Nanobody design against a Thermus beta-galactosidase C-terminal domain-containing protein

Target sequence: MRLLALALALLSSALAQGIPQVRELSERELYWFLVNRTQEVRVVGLPPASLGEALKGKRLTLVLGREAPPRWAQGARVHRLGGTPLSGWFLLADGRFFVGPKGGGYVVVESPEVVAVVWGHLAAALGAVR

Starting nanobody, numbered sequentially along the chain: QVQLVESGGGLVQAGGSLRLSCAASGSDLNIPGMGWYRQAPGKQREVVATSYSTGTITYADSVKGRFTISRDNDKNTVDLQMNNLKPEDTADYYCRALLLLPGLRLKYYWGQGTQVTVSS

This is the structural model for those sequences.
Amino acid sequence: MRLLALALALLSSALAQGIPQVRELSERELYWFLVNRTQEVRVVGLPPASLGEALKGKRLTLVLGREAPPRWAQGARVHRLGGTPLSGWFLLADGRFFVGPKGGGYVVVESPEVVAVVWGHLAAALGAVR
Amino acid sequence: QVQLVESGGGLVQAGGSLRLSCAASGSDLNIPGMGWYRQAPGKQREVVATSYSTGTITYADSVKGRFTISRDNDKNTVDLQMNNLKPEDTADYYCRALLLLPGLRLKYYWGQGTQVTVSS
């Protein structure tokens, strides 16, 4: 199962339960949010390099397929989920934010519930690969 | 069938303490979140505290510093230690759990409630 598809399915289920508040942000708004409002970030796949620059200096974990880690992620902890490049990306921040692309912009969901569910599946998948 | 069972409510004088406990029945449960809500007479139900499987904890502003939530993942329990209780903490207290069910379905479950009365 593609991890982005899993995250979107879980988000849809959470929205049906009325769990999260969803905000749509421009790239500029998301850049500011990442720089100023996040400290610990777990990135699945690779965001655009411009957004990756906002993550410099953060406590980073990257989850990749076979892609090389980008320059903006020096010092990040890297985990691998198989030998193919991941299709798409999302990130989880500070145990409370899910961030990903949607349409021509980006969505930020502040939901510790969504993060707990997505992170649990991610951790299990990483444990199985070891 | 999942059930939540609360205990620990009762009558206490202002300034006192109580510990509430909630246990989720069942085996191999996936519970991303467990927490406490309360409802005072004539008021809407409000969140008190939630503990998430990530280790994230949230508190209502009105209880911060006085209440402590803790979770035991092995027993599927969540406890609420309530210190320095005030008459305005008087309410029915409800446990709520968010479960991840087969088919990637999320569903909330509620306990039956336990009454806390704080006398002045």
């Amino acid at each position: 199962m593609r991890l982005l598809a899993l995250a979107l399915a879980l988000l849809s289920s959470a929205l049906a339960q009325g769990i999260p508040q969803v905000r749509e942000l421009s790239e500029r708004e998301l850049y500011w949010f990442l720089v100023n409002r996040t400290q610990e970030v777990r990135v699945v796949g690779l965001p655009p390099a411009s957004l990756g620059e906002a993550l410099k200096g953060k406590r980073l974990t990257l989850v990749l397929g076979r892609e090389a880690p980008p320059r903006w992620a020096q010092g990040a902890r890297v985990h691998r989920l198989g030998g193919t490049p991941l299709s798409g990306w999302f990130l989880l921040a500070d145990g409370r934010f899910f961030v990903g692309p949607k349409g021509g912009g980006y969505v930020v969901v502040e939901s510790p519930e969504v993060v707990a569910v997505v992170w649990g599946h991610l951790a299990a998948a990483l444990g199985a690969v070891r | 069938q999942v059930q939540l069972v609360e205990s620990g409510g009762g009558l206490v004088q202002a300034g006192g303490s109580l510990r509430l406990s909630c246990a989720a029945s069942g085996s191999d449960l996936n519970i991303p979140g467990m927490g406490w809500y309360r409802q005072a007479p004539g008021k809407q139900r409000e969140v008190v505290a939630t503990s998430y499987s990530t280790g994230t904890i949230t508190y209502a502003d009105s209880v911060k510093g006085r209440f402590t939530i803790s979770r035991d993942n092995d027993k599927n329990t969540v406890d609420l230690q309530m210190n320095n209780l005030k008459p305005e903490d008087t309410a029915d207290y409800y446990c709520r759990a968010l479960l991840l069910l087969p088919g990637l379905r999320l569903k909330y479950y509620w306990g039956q409630g336990t009454q806390v009365t704080v006398s002045s």

All structures here were modeled, so every binding effect is a prediction rather than a measurement.

1. The first step made Y52A, L98H and R105T in the starting nanobody, the initial parent. Binder Y52 lay against target P112 and E113 and hydrogen-bonded to E113, L98 also touched E113, and R105 grazed target S13. The predicted verdict was a large loss. No reliable docking emerged, perhaps because two contacts with E113 were disturbed at once.

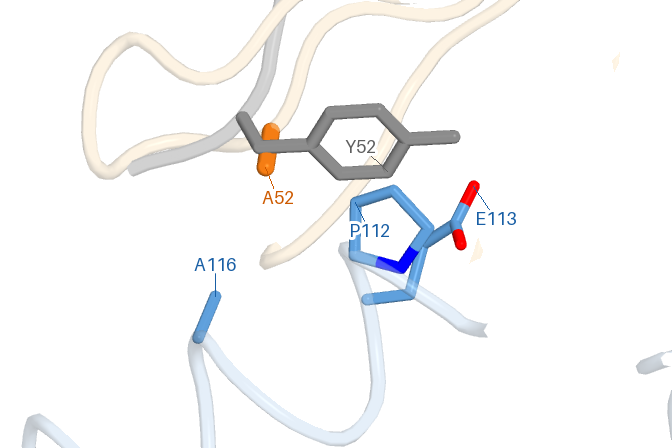
Y52A beside target P112, E113 and A116, with the old side chain gray, the new one orange and target residues blue. These views use one predicted model apiece and draw its polar contacts as dashes; the text counts only contacts that most of the models share.

2. Next came P32Y, T56S and Y108A. P32 in CDR1 rested on target V117, T56 brushed target G95, and Y108 leaned on target I19. Against the parent, the variant lost heavily on predicted binding. Its placement was uncertain; tyrosine may have crowded the proline's site, while alanine offered I19 little surface.

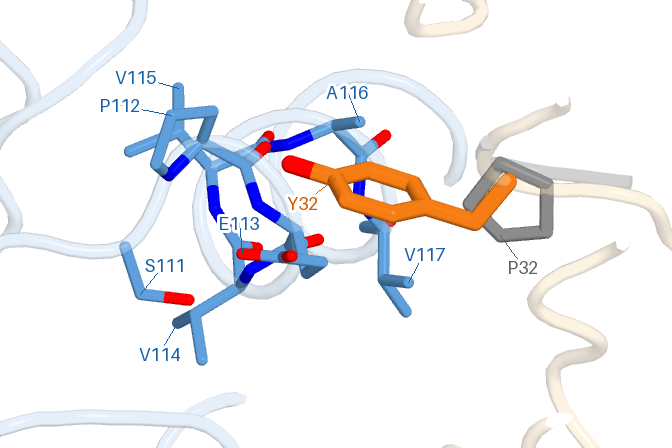
P32Y, overlaid on the parent's pose, near target residues S111 to V117.

3. S53A and R96N replaced binder residues that only skimmed target A116 and E113, respectively. Incorporating them was predicted to reduce affinity sharply. No convincing complex formed. Such light contacts hardly explain this, though removing a positive charge near E113 may have mattered.

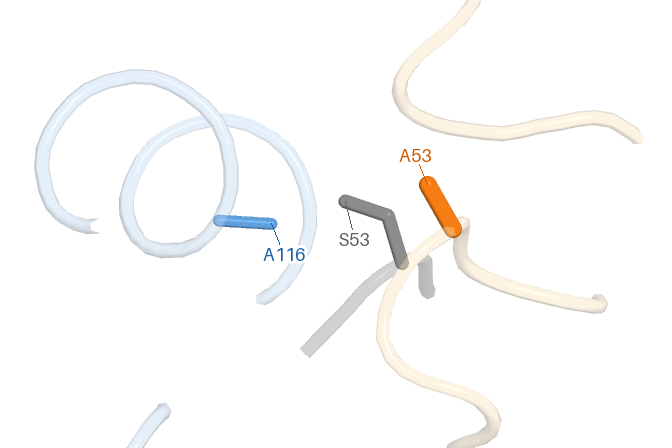
S53A next to target A116.

4. R96D, L98N and Y108R altered CDR3, where R96 and L98 met target E113 and Y108 met target I19. The computed verdict was a large loss. The nanobody found no dependable position. Aspartate could have repelled E113, and the other replacements made hydrophobic contacts more polar.

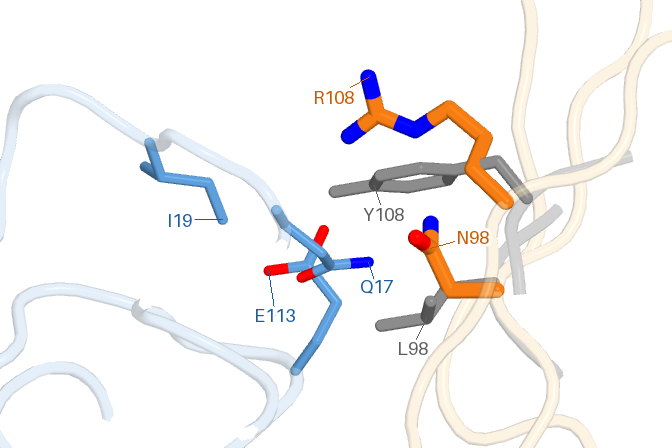
Y108R and L98N with target Q17, I19 and E113.

5. This step paired L100F with L104N. L100 lightly touched target L10, V117 and H121; L104 sat against target L6 and L10, with a backbone hydrogen bond to S13. Against the parent, the pair was expected to bind far less well. The docking was unresolved. Asparagine probably suited the target's leucines poorly, although the added bulk at 100 could also have contributed.

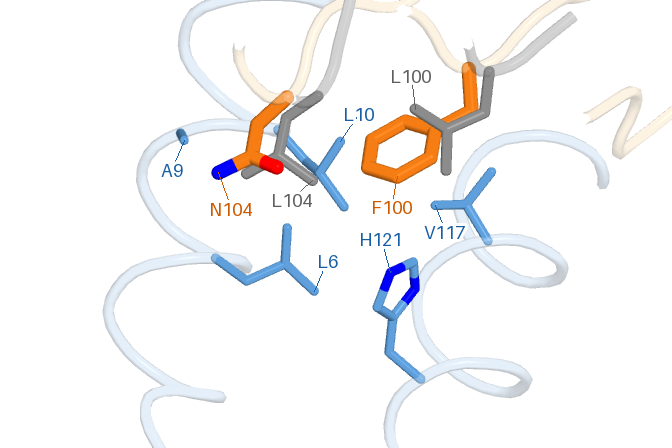
L104N and L100F among target L6, A9, L10, V117 and H121.

6. T56Y, L104F and L106V came together. T56 had only brushed target G95, and L104 covered target L6 and L10. L106 lay on target S13 and A14, its backbone hydrogen-bonding to S13 and Q17. Incorporating all three was predicted to boost affinity greatly, and the variant became the parent.

Y56 spread over target G95, R96 and P112, F104 met L6 and H121, and V106 reached V117. Binder L100 gained target G120, Y108 traded I19 for a hydrogen bond to E113, and Y52 lost its own bond to E113. Broader coverage by the tyrosine plausibly helped, but no replacement was tested alone.

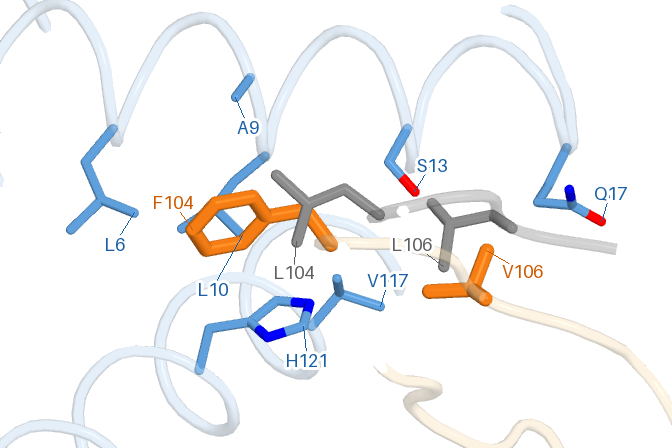
L104F and L106V with target L6, L10, S13, Q17, V117 and H121.

7. Y56T and F104P replaced the rings lying on target G95, R96 and P112 and on target L6 and H121, respectively. The predicted verdict was a loss, so the parent stayed. T56 hydrogen-bonded to the G95 backbone, and P104 touched L6 and L10. Binder V106 gained a backbone hydrogen bond to target S13, while L100 left G120. The new bonds apparently did not make up for the smaller side chains.

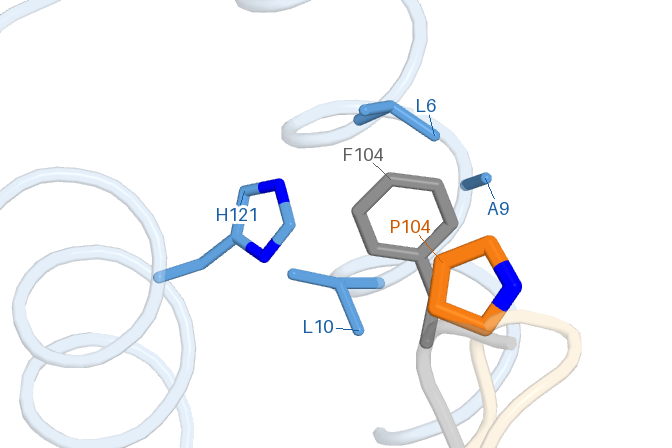
F104P near target L6, A9, L10 and H121.

8. Y56T was tried with F104I and V106L, changing the residues on the target's G95 patch, on L6 and H121, and on V117. Against the parent, this variant fell far behind in predicted binding. It had no trustworthy placement. It differed from the starting nanobody, which did dock, only by isoleucine at 104, suggesting that shape mattered there as well as hydrophobicity.

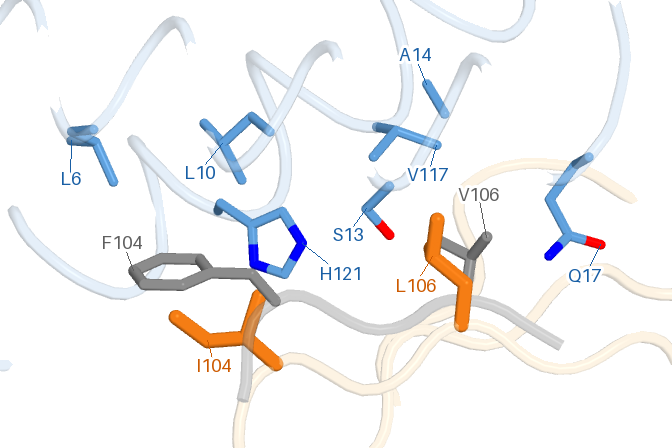
V106L and F104I, overlaid on the parent's pose, with target L6, L10, S13, V117 and H121.

9. N30L changed a CDR1 residue grazing target G120 and A124, and L101G a CDR3 residue with no stable target contact. Incorporating both was predicted to reduce affinity. Neither new residue engaged the target steadily, and the nanobody shifted. Binder Y52 bonded to target E113 and T54 gained W119, but L100 lost G120, and both L100 and F104 lost H121. Glycine may have loosened the loop.

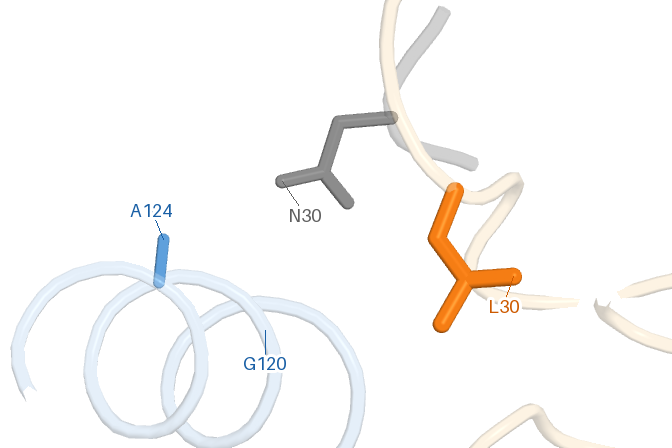
N30L near target G120 and A124.

10. S53V was combined with F104L. S53 had skimmed target A116, and F104 rested on target L6 and H121. The computed verdict was a gain, making this the new parent.

V53 settled against A116, while L104 contacted L6, L10 and H121 and made a backbone hydrogen bond to target S13. Hydrogen bonds also formed from binder N30 to the target G120 backbone, from Y52 to E113, and from the T54 backbone to R42. L100 lost G120, and Y108 lost its bond to E113. Valine probably complemented the small, nonpolar A116, though the restored leucine may share the credit.

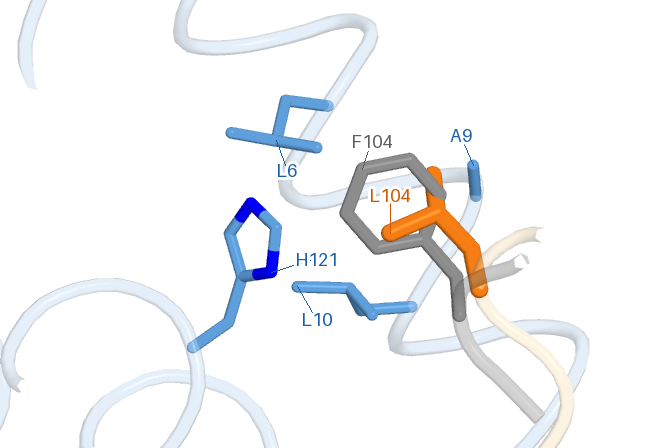
F104L beside target L6, A9, L10 and H121.

11. V53A and Y108F trimmed the residues touching target A116 and Q17, respectively. Against the parent, the variant was expected to bind less well. F108 stayed on Q17 and added a backbone hydrogen bond to it, but A53 made no lasting contact, and neighboring T54 lost target R42 and W119. Alanine was probably too short to support this part of CDR2.

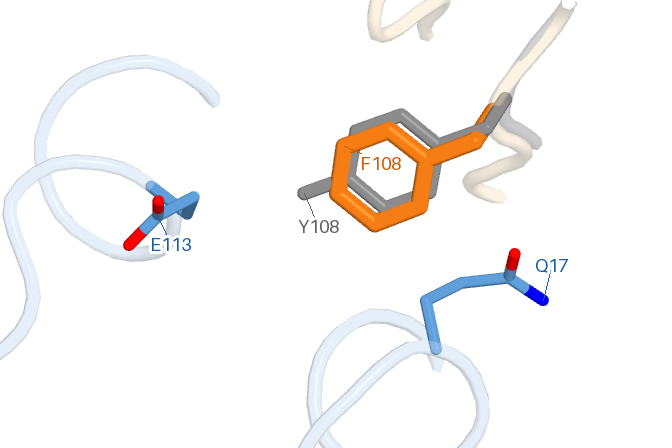
Y108F with target Q17 and E113.

12. Y56F and K107Y followed. Y56 covered target G95, R96 and P112, while K107 just reached target Q17. Incorporating the pair was predicted to reduce affinity. F56 kept R96 and P112 but not G95, and Y107 made no stable contact. Binder R96 gained a salt bridge to target E113, and L100 gained V117 and G120. However, binder Y52, T54 and V106 lost hydrogen bonds to target E113, R42 and S13, respectively, which may have outweighed those additions.

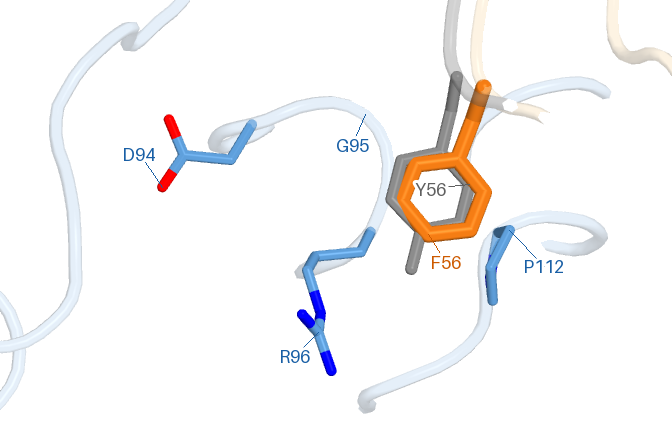
Y56F against target D94, G95, R96 and P112.

13. This step made N30S, T54N and Y56T. N30 bonded to the target G120 backbone, T54 nestled against target V115, A116 and W119 with its backbone bonded to R42, and Y56 covered the G95 patch. The predicted verdict was a large loss. No clear binding mode remained, possibly because three anchors changed together.

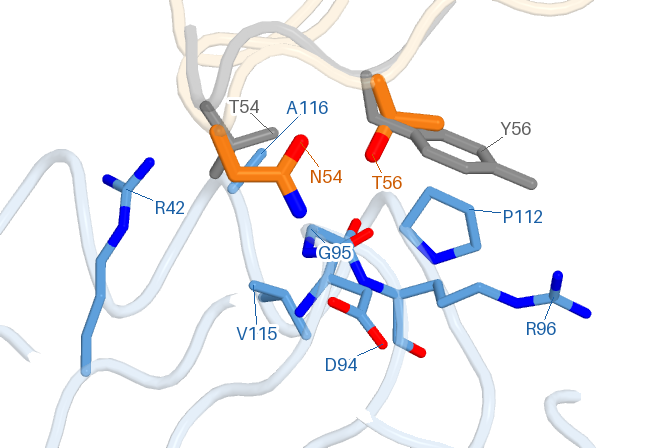
T54N and Y56T, overlaid on the parent's pose, with target R42, G95, R96, P112, V115 and A116.

14. T54G and Y56I changed the same CDR2 sites, and V106L replaced a valine touching target S13, A14, Q17 and V117, with backbone hydrogen bonds to S13 and Q17. Against the parent, predicted binding was far weaker. The variant could not be placed reliably. Leucine at 106 had docked in the starting nanobody, so the reduced CDR2 surface was a plausible cause.

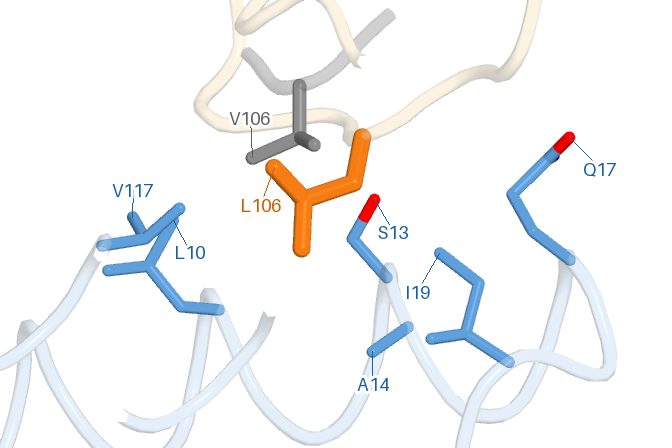
V106L among target L10, S13, A14, Q17, I19 and V117.

15. T54F and L98K replaced the threonine against target V115, A116 and W119 and the leucine against target E113 and V117. Incorporating them was predicted to reduce affinity severely. No credible complex resulted. Phenylalanine may have overfilled the threonine's site, and lysine, although opposite in charge to E113, may have suited V117 poorly.

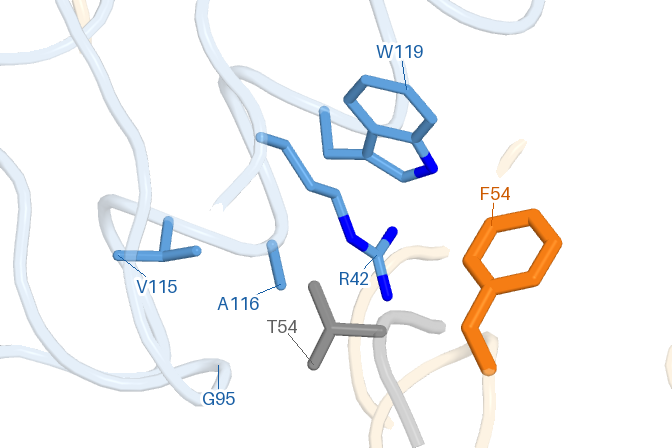
T54F, overlaid on the parent's pose, near target R42, G95, V115, A116 and W119.

16. Y52E, L104A and K107L were made together. Y52 touched target P112, E113 and A116 and hydrogen-bonded to E113, L104 covered target L6, L10 and H121, and K107 grazed target Q17. The computed verdict was a large loss. The docking was again uncertain. Glutamate likely repelled E113, and alanine offered little to the target's leucines.

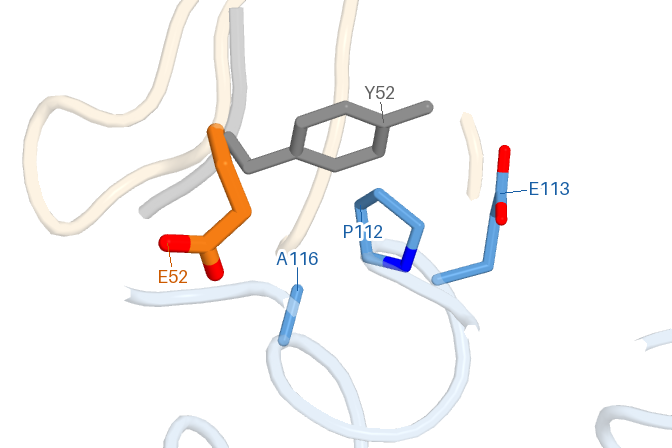
Y52E, overlaid on the parent's pose, with target P112, E113 and A116.

The best design came from step 10 and carried S53V, T56Y and L106V. It had a confidently modeled interface and was predicted to bind far better than the starting nanobody.

Final sequence: QVQLVESGGGLVQAGGSLRLSCAASGSDLNIPGMGWYRQAPGKQREVVATSYVTGYITYADSVKGRFTISRDNDKNTVDLQMNNLKPEDTADYYCRALLLLPGLRVKYYWGQGTQVTVSS

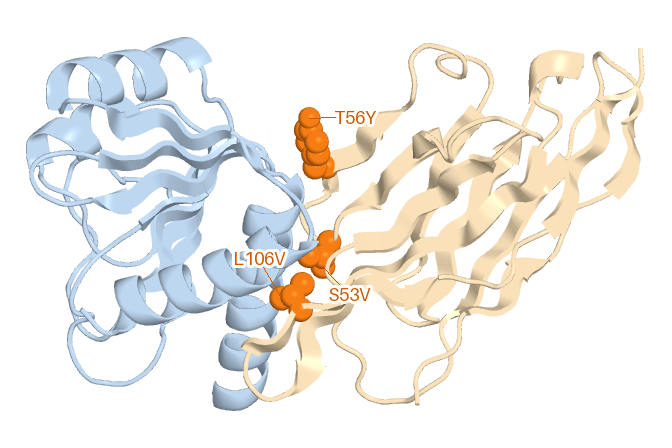
The final complex, with the target pale blue, the binder pale orange and side chains that differ from the start as orange spheres.

The predictions favored a largely hydrophobic fit to the target's helices, edged with hydrogen bonds. In CDR2, that meant tyrosine at 52 by target E113, valine at 53 on A116, compact threonine at 54 by V115 and W119, and tyrosine at 56 across G95, R96 and P112. In CDR3, it meant leucine at 98 on target E113 and V117, leucine at 104 on L6, L10 and H121, and valine at 106 between S13 and V117, with leucine at 100 and tyrosine at 108 touching H121 and Q17. CDR1 supplied asparagine at 30 for the target G120 backbone and proline at 32 for A116 and V117.

The predictions disfavored acidic residues near target E113, polar residues at binder 98 or 104, large rings at 32 or 54, and smaller side chains at 52, 56 or 104. Because every step combined replacements, these single-position preferences remain inferences.